# A minibinder against a Bacillota 2'-5' RNA ligase

The surface this binder covers runs from one of the target's helices, across several strands, to the loops beside them, and it mixes polar side chains with hydrophobic patches. The target is a 2'-5' RNA ligase from Bacillota, and the binder is a 65-residue miniprotein.

Target sequence: MTKRTILIFPIFDNMEIINKIREKYDPLANLIAPHITLVFPFESELADEELFKILEKRLSQFRPFEVEFQGFSKNISRNGNYLFLNIIKGQNTISEIHDILYENEFNEYYSDIPYLPHITVGKFKNEELLELAFRDANQYNKLFLCQINKISIEMIGSNEESIIVKERYLDTN

Starting binder sequence: MKRKLSKYEKRNLKHIRKVLRKHFKELSEEDIDEIIEAIANLPEEGFALADYFLLAPYAVVAADR

In silico complex, binder last:
């Protein structure tokens, strides 16, 4: 069994701003690029090609789409204290992809937790540290624009590093 | 003219209503209905901001990957 994730890796101008914030505040900054999670980590016996065929089958209706990021939000829960980069356009398409992926082969891994698409840019021990980082990040009131044209399959290595094993490009026709 | 809400947006309005009842107890059901209607009439970008202001602070979200 290997630990897998299904993700979007957005590419946009001025990513260095987000990378700098993550260097300060995100323990994962050196392990995985900025990303949006579609299917959260799960253990699987399926081969890389089998997972790719599931994506091919379930996502055939999706075309490349526009995403806009702007602003940051605080997430405070029993799971931790996180700083998110907000997705202000494309959230509905991302959420539809998430829902479709969980409807069949991955349904056994579905949890009854609200899904809120985001890029995580920090993790914090307490709310006070999160508040300081939130104020620091918000001095970058900038709109980030990109097109999403692929969905990535990740294997999480034994050192928590991100290994991208397959990428399915969205149909352009 | 009202835009048609997505399945995701309709689902999140239910979660937002639960948050309002649980964490803003001074609100009446009429107050909550007015807030939900206002959010439902926002364009997609405005609706997305409502999610980050009302769900993110109070909801459990998987964020470790």
């Amino acid at each position: 069994m290997t630990k897998r994730t299904i993700l979007i890796f957005p590419i946009f101008d001025n990513m260095e701003i987000i990378n700098k914030i993550r260097e300060k505040y995100d323990p994962l900054a050196n392990l995985i690029a900025p990303h949006i999670t579609l299917v959260f980590p799960f253990e699987s016996e399926l081969a890389d090609e089998e997972l790719f065929k599931i994506l091919e089958k379930r996502l055939s209706q999706f075309r490349p789409f526009e995403v806009e990021f702007q602003g940051f939000s605080k997430n405070i829960s029993r799971n931790g204290n996180y700083l998110f980069l907000n997705i202000i356009k494309g959230q509905n398409t991302i959420s539809e992809i998430h829902d479709i992926l969980y409807e069949n082969e991955f349904n056994e891994y579905y949890s009854d937790i609200p899904y809120l698409p985001h890029i995580t840019v920090g993790k914090f021990k307490n709310e006070e540290l999160l508040e300081l980082a939130f104020r620091d990040a918000n001095q970058y009131n900038k709109l980030f624009l990109c097109q999403i044209n692929k969905i990535s399959i990740e294997m999480i290595g034994s050192n928590e590093e991100s290994i991208i094993v397959k990428e399915r490009y969205l149909d352009t026709n | 003219m009202k835009r048609k809400l997505s399945k995701y947006e309709k689902r999140n309005l239910k979660h937002i209503r639960k948050v309002l009842r649980k964490h803003f107890k001074e609100l009446s059901e009429e107050d909550i209905d007015e807030i939900i209607e206002a959010i439902a009439n926002l364009p997609e970008e405005g609706f997305a901001l409502a999610d980050y202001f009302l769900l993110a602070p109070y909801a459990v979200v998987a964020a470790d990957r």

The binder's first helix lies against the target's helix at Gln91, Asn92, Ser95 and Asp99. Its third helix crosses the target's Ile88 and Leu116, and its C-terminal tail runs past Tyr82 and Phe84 toward Glu154.

All structures and outcomes here are computed, and none is measured. Each design adds mutations to the incumbent, the best design so far, and is compared with it. Mutations always refer to the binder.

## Both helices and the tail

E44L/E45V/V60P against the starting design: predicted binding is much weaker. Before mutation, the binder's Glu44 rests against the target's Asn92, Glu45 grazes Ile88 and Lys89, and Val60 lies against Ser77, Arg78 and Ile113. The variant cannot be placed reliably, so there are no new contacts to read. Proline may restrict the tail's backbone, but the third helix also loses two charges, and the effects cannot be separated.

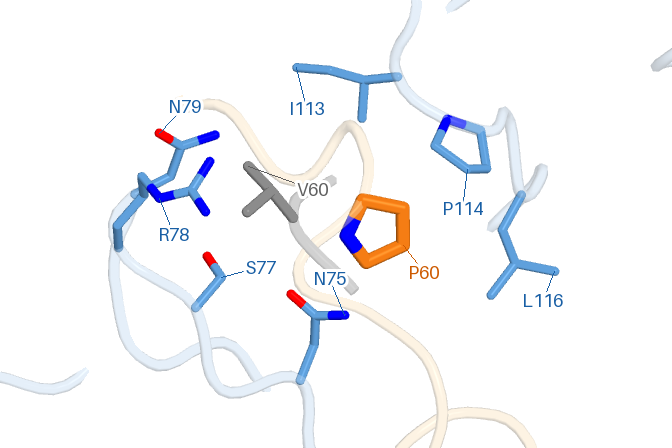
V60P near the target's Ser77, Arg78 and Ile113, with the old side chain gray, the new one orange and target residues blue. These views use one predicted model apiece and draw its polar contacts as dashes; the description keeps to bonds found in a majority of the models.

Y8S/N12Y/A63V is also predicted to bind much worse, with no dependable placement. In the starting design, Tyr8 covers the target's Gln91, Asn92, Ser95 and Pro117 and hydrogen-bonds to the backbone of Tyr115, which Asn12 just brushes. Ala63 sits against Tyr82 and Phe84. Serine may be too short to engage the target from position 8, though either bulkier replacement could be at fault.

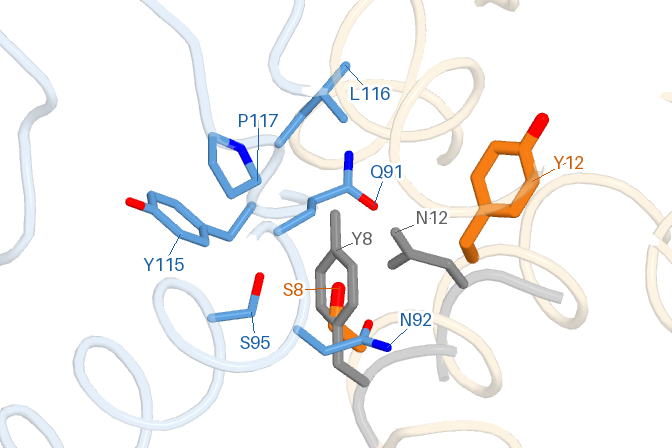
Y8S and N12Y, overlaid on the earlier pose, near the target's Gln91, Asn92, Ser95 and Tyr115.

With N12Q/P57Q, predicted affinity increases, and this design becomes the incumbent. Gln12, a methylene longer than asparagine, now hydrogen-bonds to the backbone of the target's Tyr115. Residue 57 only skims Lys74 and Ile76 before and after, so any benefit there may come from a freer backbone. The binder's Glu44 gains contact with Lys89 and Leu49 with Ile88, while Tyr8 leaves Pro117 and Glu45 comes close to the like-charged Glu68.

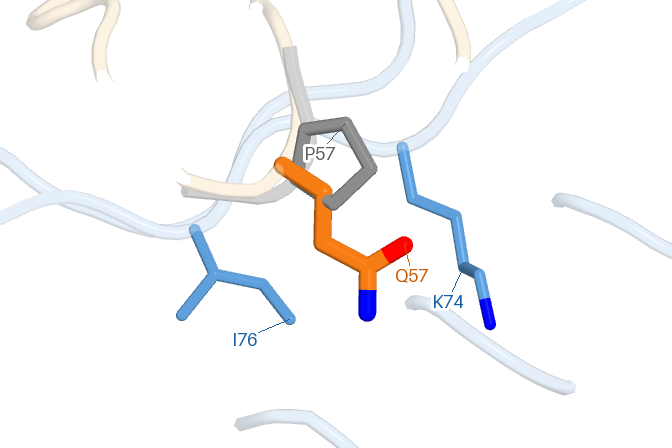
P57Q beside the target's Lys74 and Ile76.

The verdict on S6T/A50L/D51A is sharply reduced predicted binding. The binder's Ser6 hydrogen-bonds to the target's Asn92 and Asp51 leans on Leu116, but neither replacement keeps a consistent contact. Position 50 has none with either side chain. Despite some gains, including a Tyr8 bond to Ser95, Gln12 lets go of Tyr115, and Glu44 of Lys89 and Gly90. The disturbance therefore spreads beyond the mutated sites.

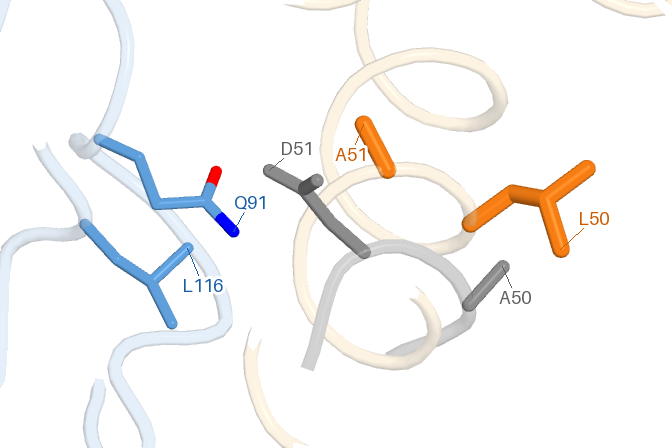
D51A and A50L, with the target's Gln91 and Leu116.

## The first helix and its neighbours

Y8S/A63E against the incumbent: far weaker in the prediction, with no trustworthy pose. Serine again replaces the ring that meets the target's Gln91 and Ser95. Ala63, now only lightly touching Phe40, Asn79 and Tyr82, becomes a charged residue in a partly aromatic setting. Both Y8S designs fare badly, but each also changes position 63.

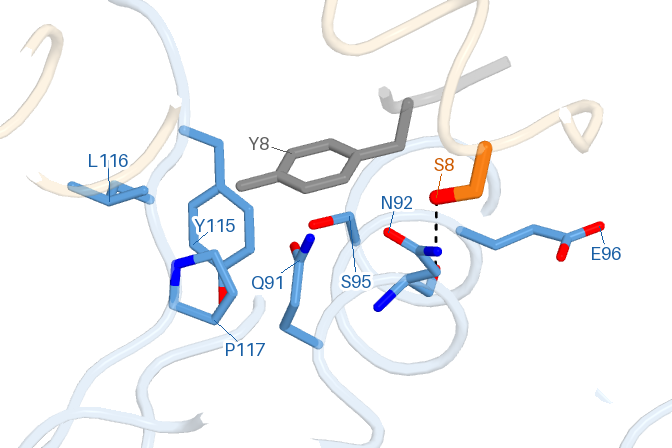
Y8S among the target's Gln91, Asn92, Ser95 and Tyr115.

The H15M/E45D variant is expected to bind the target much worse, and its position is unresolved. In the incumbent, His15 rests on the target's Pro114, and Glu45 touches Ile88 near Glu68. Methionine is chemically reasonable against a proline ring. Aspartate keeps the negative charge while shortening the side chain and favoring a helix less, which might matter, but the contacts do not settle the cause.

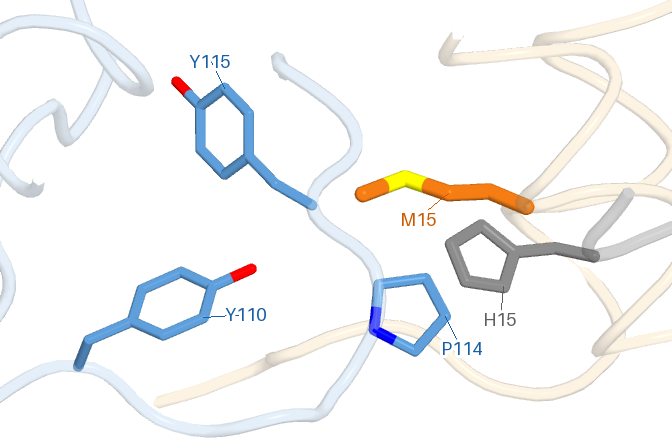
H15M beside the target's Tyr110, Pro114 and Tyr115.

As a result of S6N/V60F, predicted affinity falls steeply, and no convincing complex emerges. The binder's Ser6 is a compact hydrogen-bonding partner for the target's Asn92. Val60, in this incumbent, lies against Pro114 and Leu116 and bonds through its backbone to Asn75. A phenyl ring could crowd that space, or asparagine could fit poorly at the start of the first helix.

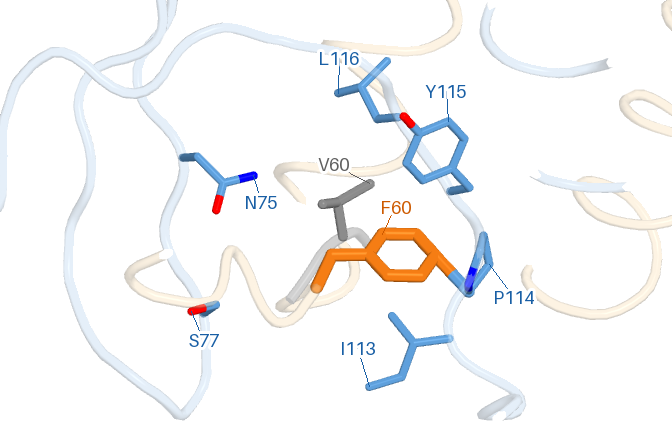
V60F near the target's Asn75, Pro114 and Leu116.

## The third helix over the strands

For Y52E/A63G, the computed verdict is greatly reduced binding, without a reliable pose. The binder's Tyr52 nestles among the target's Ser73, Asn86, Ile87 and Leu116, hydrogen-bonding to Gln91 and the backbones of Ile87 and Pro117. Glutamate would remove the ring and put a charge in this sheltered spot. That seems the likelier cause, since Ala63 makes only glancing contacts, although glycine could also loosen the tail.

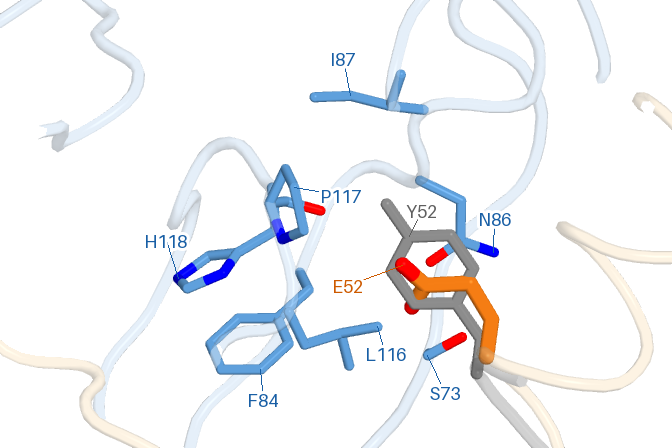
Y52E among the target's Ser73, Asn86, Ile87, Leu116 and Pro117.

L49Q/Y52F against the incumbent: much weaker predicted binding, again with no credible placement. Phenylalanine keeps the ring at position 52 but lacks the hydroxyl that lets a tyrosine side chain hydrogen-bond. Glutamine meanwhile makes position 49 polar, where leucine meets the target's Ile88. The result suggests that the hydroxyl, the hydrophobic contact or both matter.

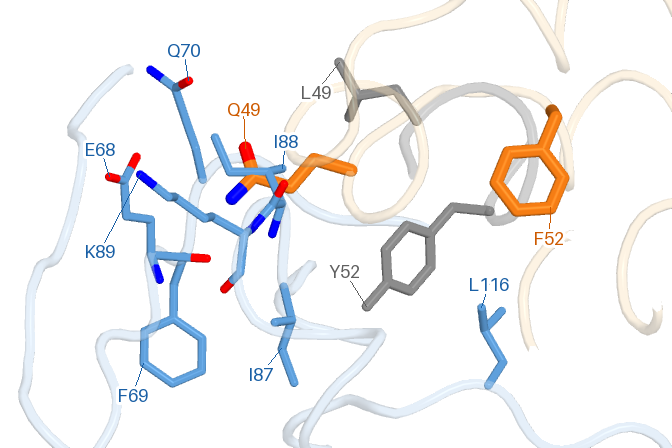
Y52F and L49Q, overlaid on the earlier pose, near the target's Ile87, Ile88 and Leu116.

E44L/A56Y is modelled as binding far worse, and its pose is uncertain. The incumbent's Glu44 lies along the target's Lys89 and hydrogen-bonds to the backbone of Gly90, which a leucine side chain cannot do. Ala56 sits against Phe84, close enough to the strand for a backbone bond to Asn75. A tyrosine there may simply lack room.

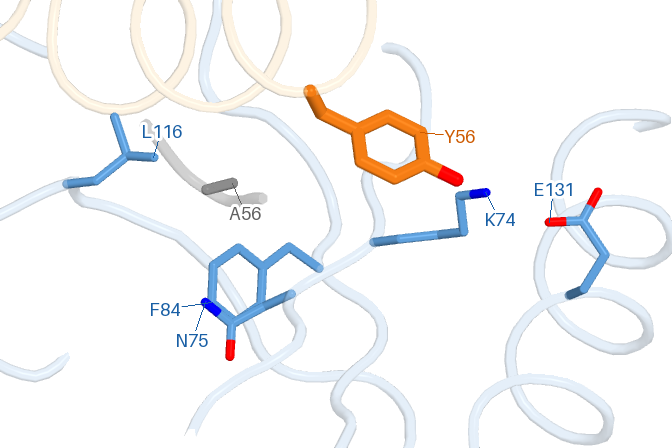
A56Y, overlaid on the earlier pose, near the target's Lys74, Asn75 and Phe84.

## Contacts at either end of the interface

With Y8F/A62L, expected affinity drops heavily, and the binder finds no well-defined position. Phenylalanine lacks the hydroxyl of Tyr8, which in the incumbent bonds to the backbone of the target's Tyr115. Ala62 tucks against Tyr82 and Phe84, with a backbone bond to Asn79. Leucine suits aromatic neighbours chemically but might push the tail away from them.

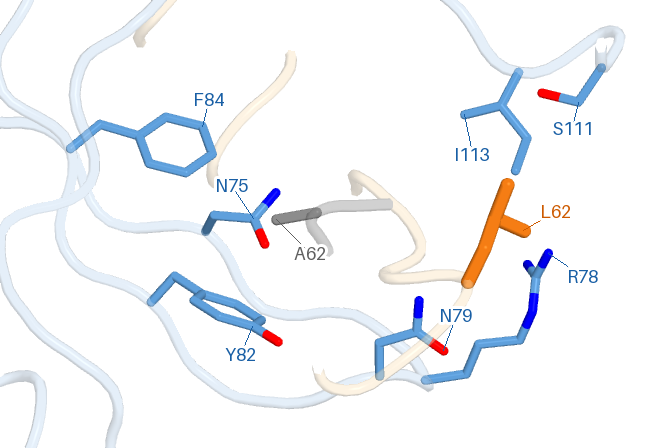
A62L, overlaid on the earlier pose, near the target's Asn79, Tyr82 and Phe84.

The verdict on R11K/E44D is a large predicted loss of binding, with no secure pose. Both mutations preserve charge. The binder's Arg11 forms a salt bridge with the target's Asp99, and Glu44 reaches the backbone of Gly90. Each replacement is shorter, and lysine lacks arginine's flat guanidinium group, so reach and geometry probably count for at least one site.

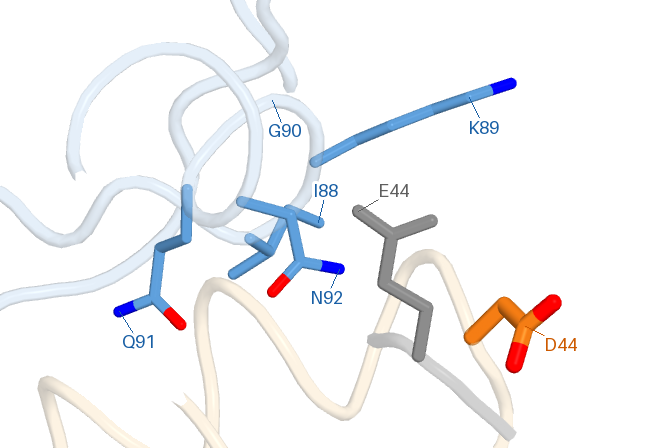
E44D, overlaid on the earlier pose, near the target's Lys89 and Gly90.

## The tail along the target's loops

D51S/V60D against the incumbent: stronger predicted binding, so both mutations are carried forward. Asp60 gives up valine's contacts with the target's Pro114 and Leu116 and instead engages Arg78, through a salt bridge and a hydrogen bond to its backbone. That pairing is a plausible source of the gain, as Ser51 only grazes Leu116, which Asp51 leaned on. Elsewhere, the binder's Arg11 gains a bond to Ser95, and Tyr8 regains Pro117 but loses its bond to Tyr115.

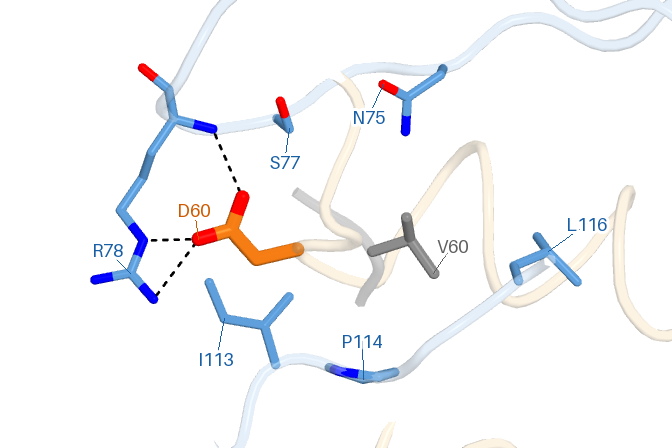
V60D with the target's Asn75, Ser77 and Arg78.

Y8N/H15M/A63N is predicted to bind better still and takes over as incumbent. Asn8 trades tyrosine's broad contact for hydrogen bonds to the target's Gln91, Asn92 and Ser95. Asn63 stays against Tyr82 and Phe84, as alanine did, and adds bonds to Asn75, Ser77 and Asn79. A small amide, able to donate and accept, seems to suit both polar clusters. The binder's Gln12 switches from Tyr115 to Gln91. Met15 keeps the Pro114 contact, and its acceptance here points toward E45D in the earlier pair, although the background differs.

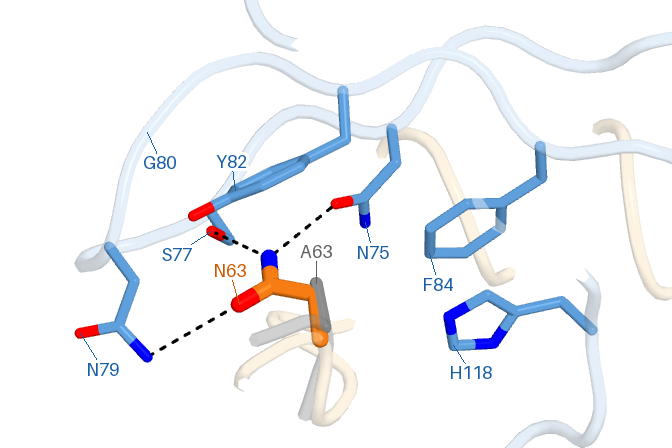
A63N among the target's Asn75, Ser77, Asn79, Tyr82 and Phe84.

## Around Asn92, Leu116 and Glu154

As a result of E9D/A48E/Y52L, predicted affinity decreases greatly. The pose shifts, and Asp9 does not hold Glu9's bond to the target's Asn92. Glu48 loses alanine's contact with Ile88, a poor partner for a charge. Leu52 still touches Asn86 but loses Leu116 and the bonds to the Ile87 and Pro117 backbones. The binder's Ser6 and Asn8 shed contacts too, so both helices are affected.

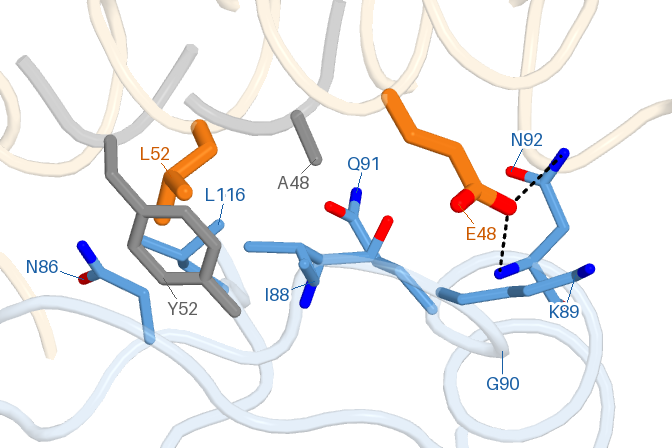
Y52L and A48E near the target's Asn86, Ile88 and Leu116.

The verdict on E9T/E44Q/R65K is much poorer computed binding. Thr9 scarcely reaches the target's Asn92, and the binder's Ser6 and Asn8 also loosen there. Gln44 preserves glutamate's contacts with Lys89 and Gly90, making it the least likely culprit. Lys65 keeps the salt bridge to Glu154 and touches Leu28, but loses arginine's contacts with Ile32, Pro41 and Ile156 and its bonds with His35 and Glu160. Charge alone appears not to replace that fit.

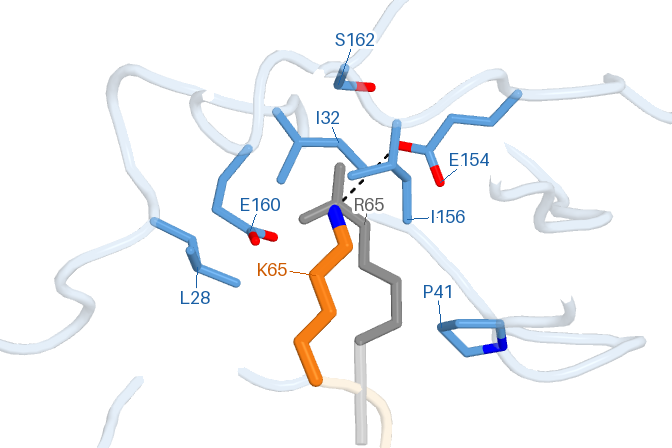
R65K among the target's Leu28, Ile32, Pro41, Glu154 and Ile156.

## What the target asks of a binder

The best design overall carries Y8N/N12Q/H15M/D51S/P57Q/V60D/A63N. It is predicted to bind far better than the start, with a confidently modelled interface.

Final binder sequence: MKRKLSKNEKRQLKMIRKVLRKHFKELSEEDIDEIIEAIANLPEEGFALASYFLLAQYADVANDR

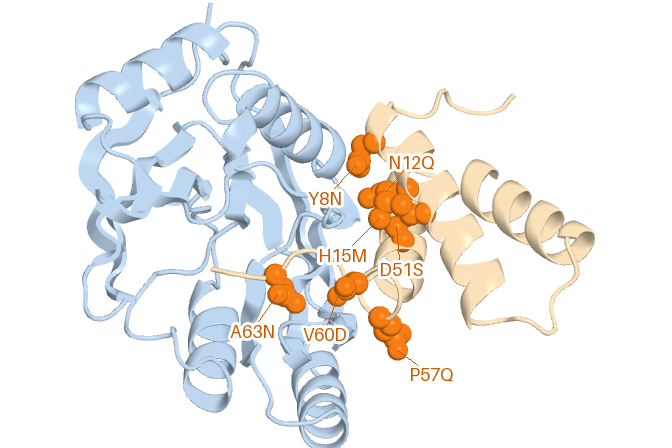
The final complex, with the target pale blue, the binder pale orange and side chains that differ from the start as orange spheres.

No mutation was tried alone, so these preferences are inferences. On the binder's first helix and just before it, the predictions favor polar partners for the target's Gln91, Asn92 and Ser95: Ser6, Asn8, Glu9 and Gln12. Arg11 pairs with Asp99, and Met15 covers Pro114.

On the third helix, they favor Tyr52, with its ring against the target's Leu116 and its bonds to the Ile87 and Pro117 backbones. Every design replacing it fares much worse. Nonpolar Ala48 and Leu49 suit Ile88, position 44 seems to want a long polar side chain for Gly90, and position 56 a small one.

In the tail, they favor Asp60 for the target's Arg78, Val61 and a small Ala62 against hydrophobic surface, Asn63 for the Asn75, Ser77 and Asn79 cluster, and Arg65 at Glu154. The changes to avoid are added bulk where the binder's backbone runs close to the target, polar or charged groups in place of the nonpolar ones on Ile88, and shorter versions of the long charged side chains, even when the charge is preserved.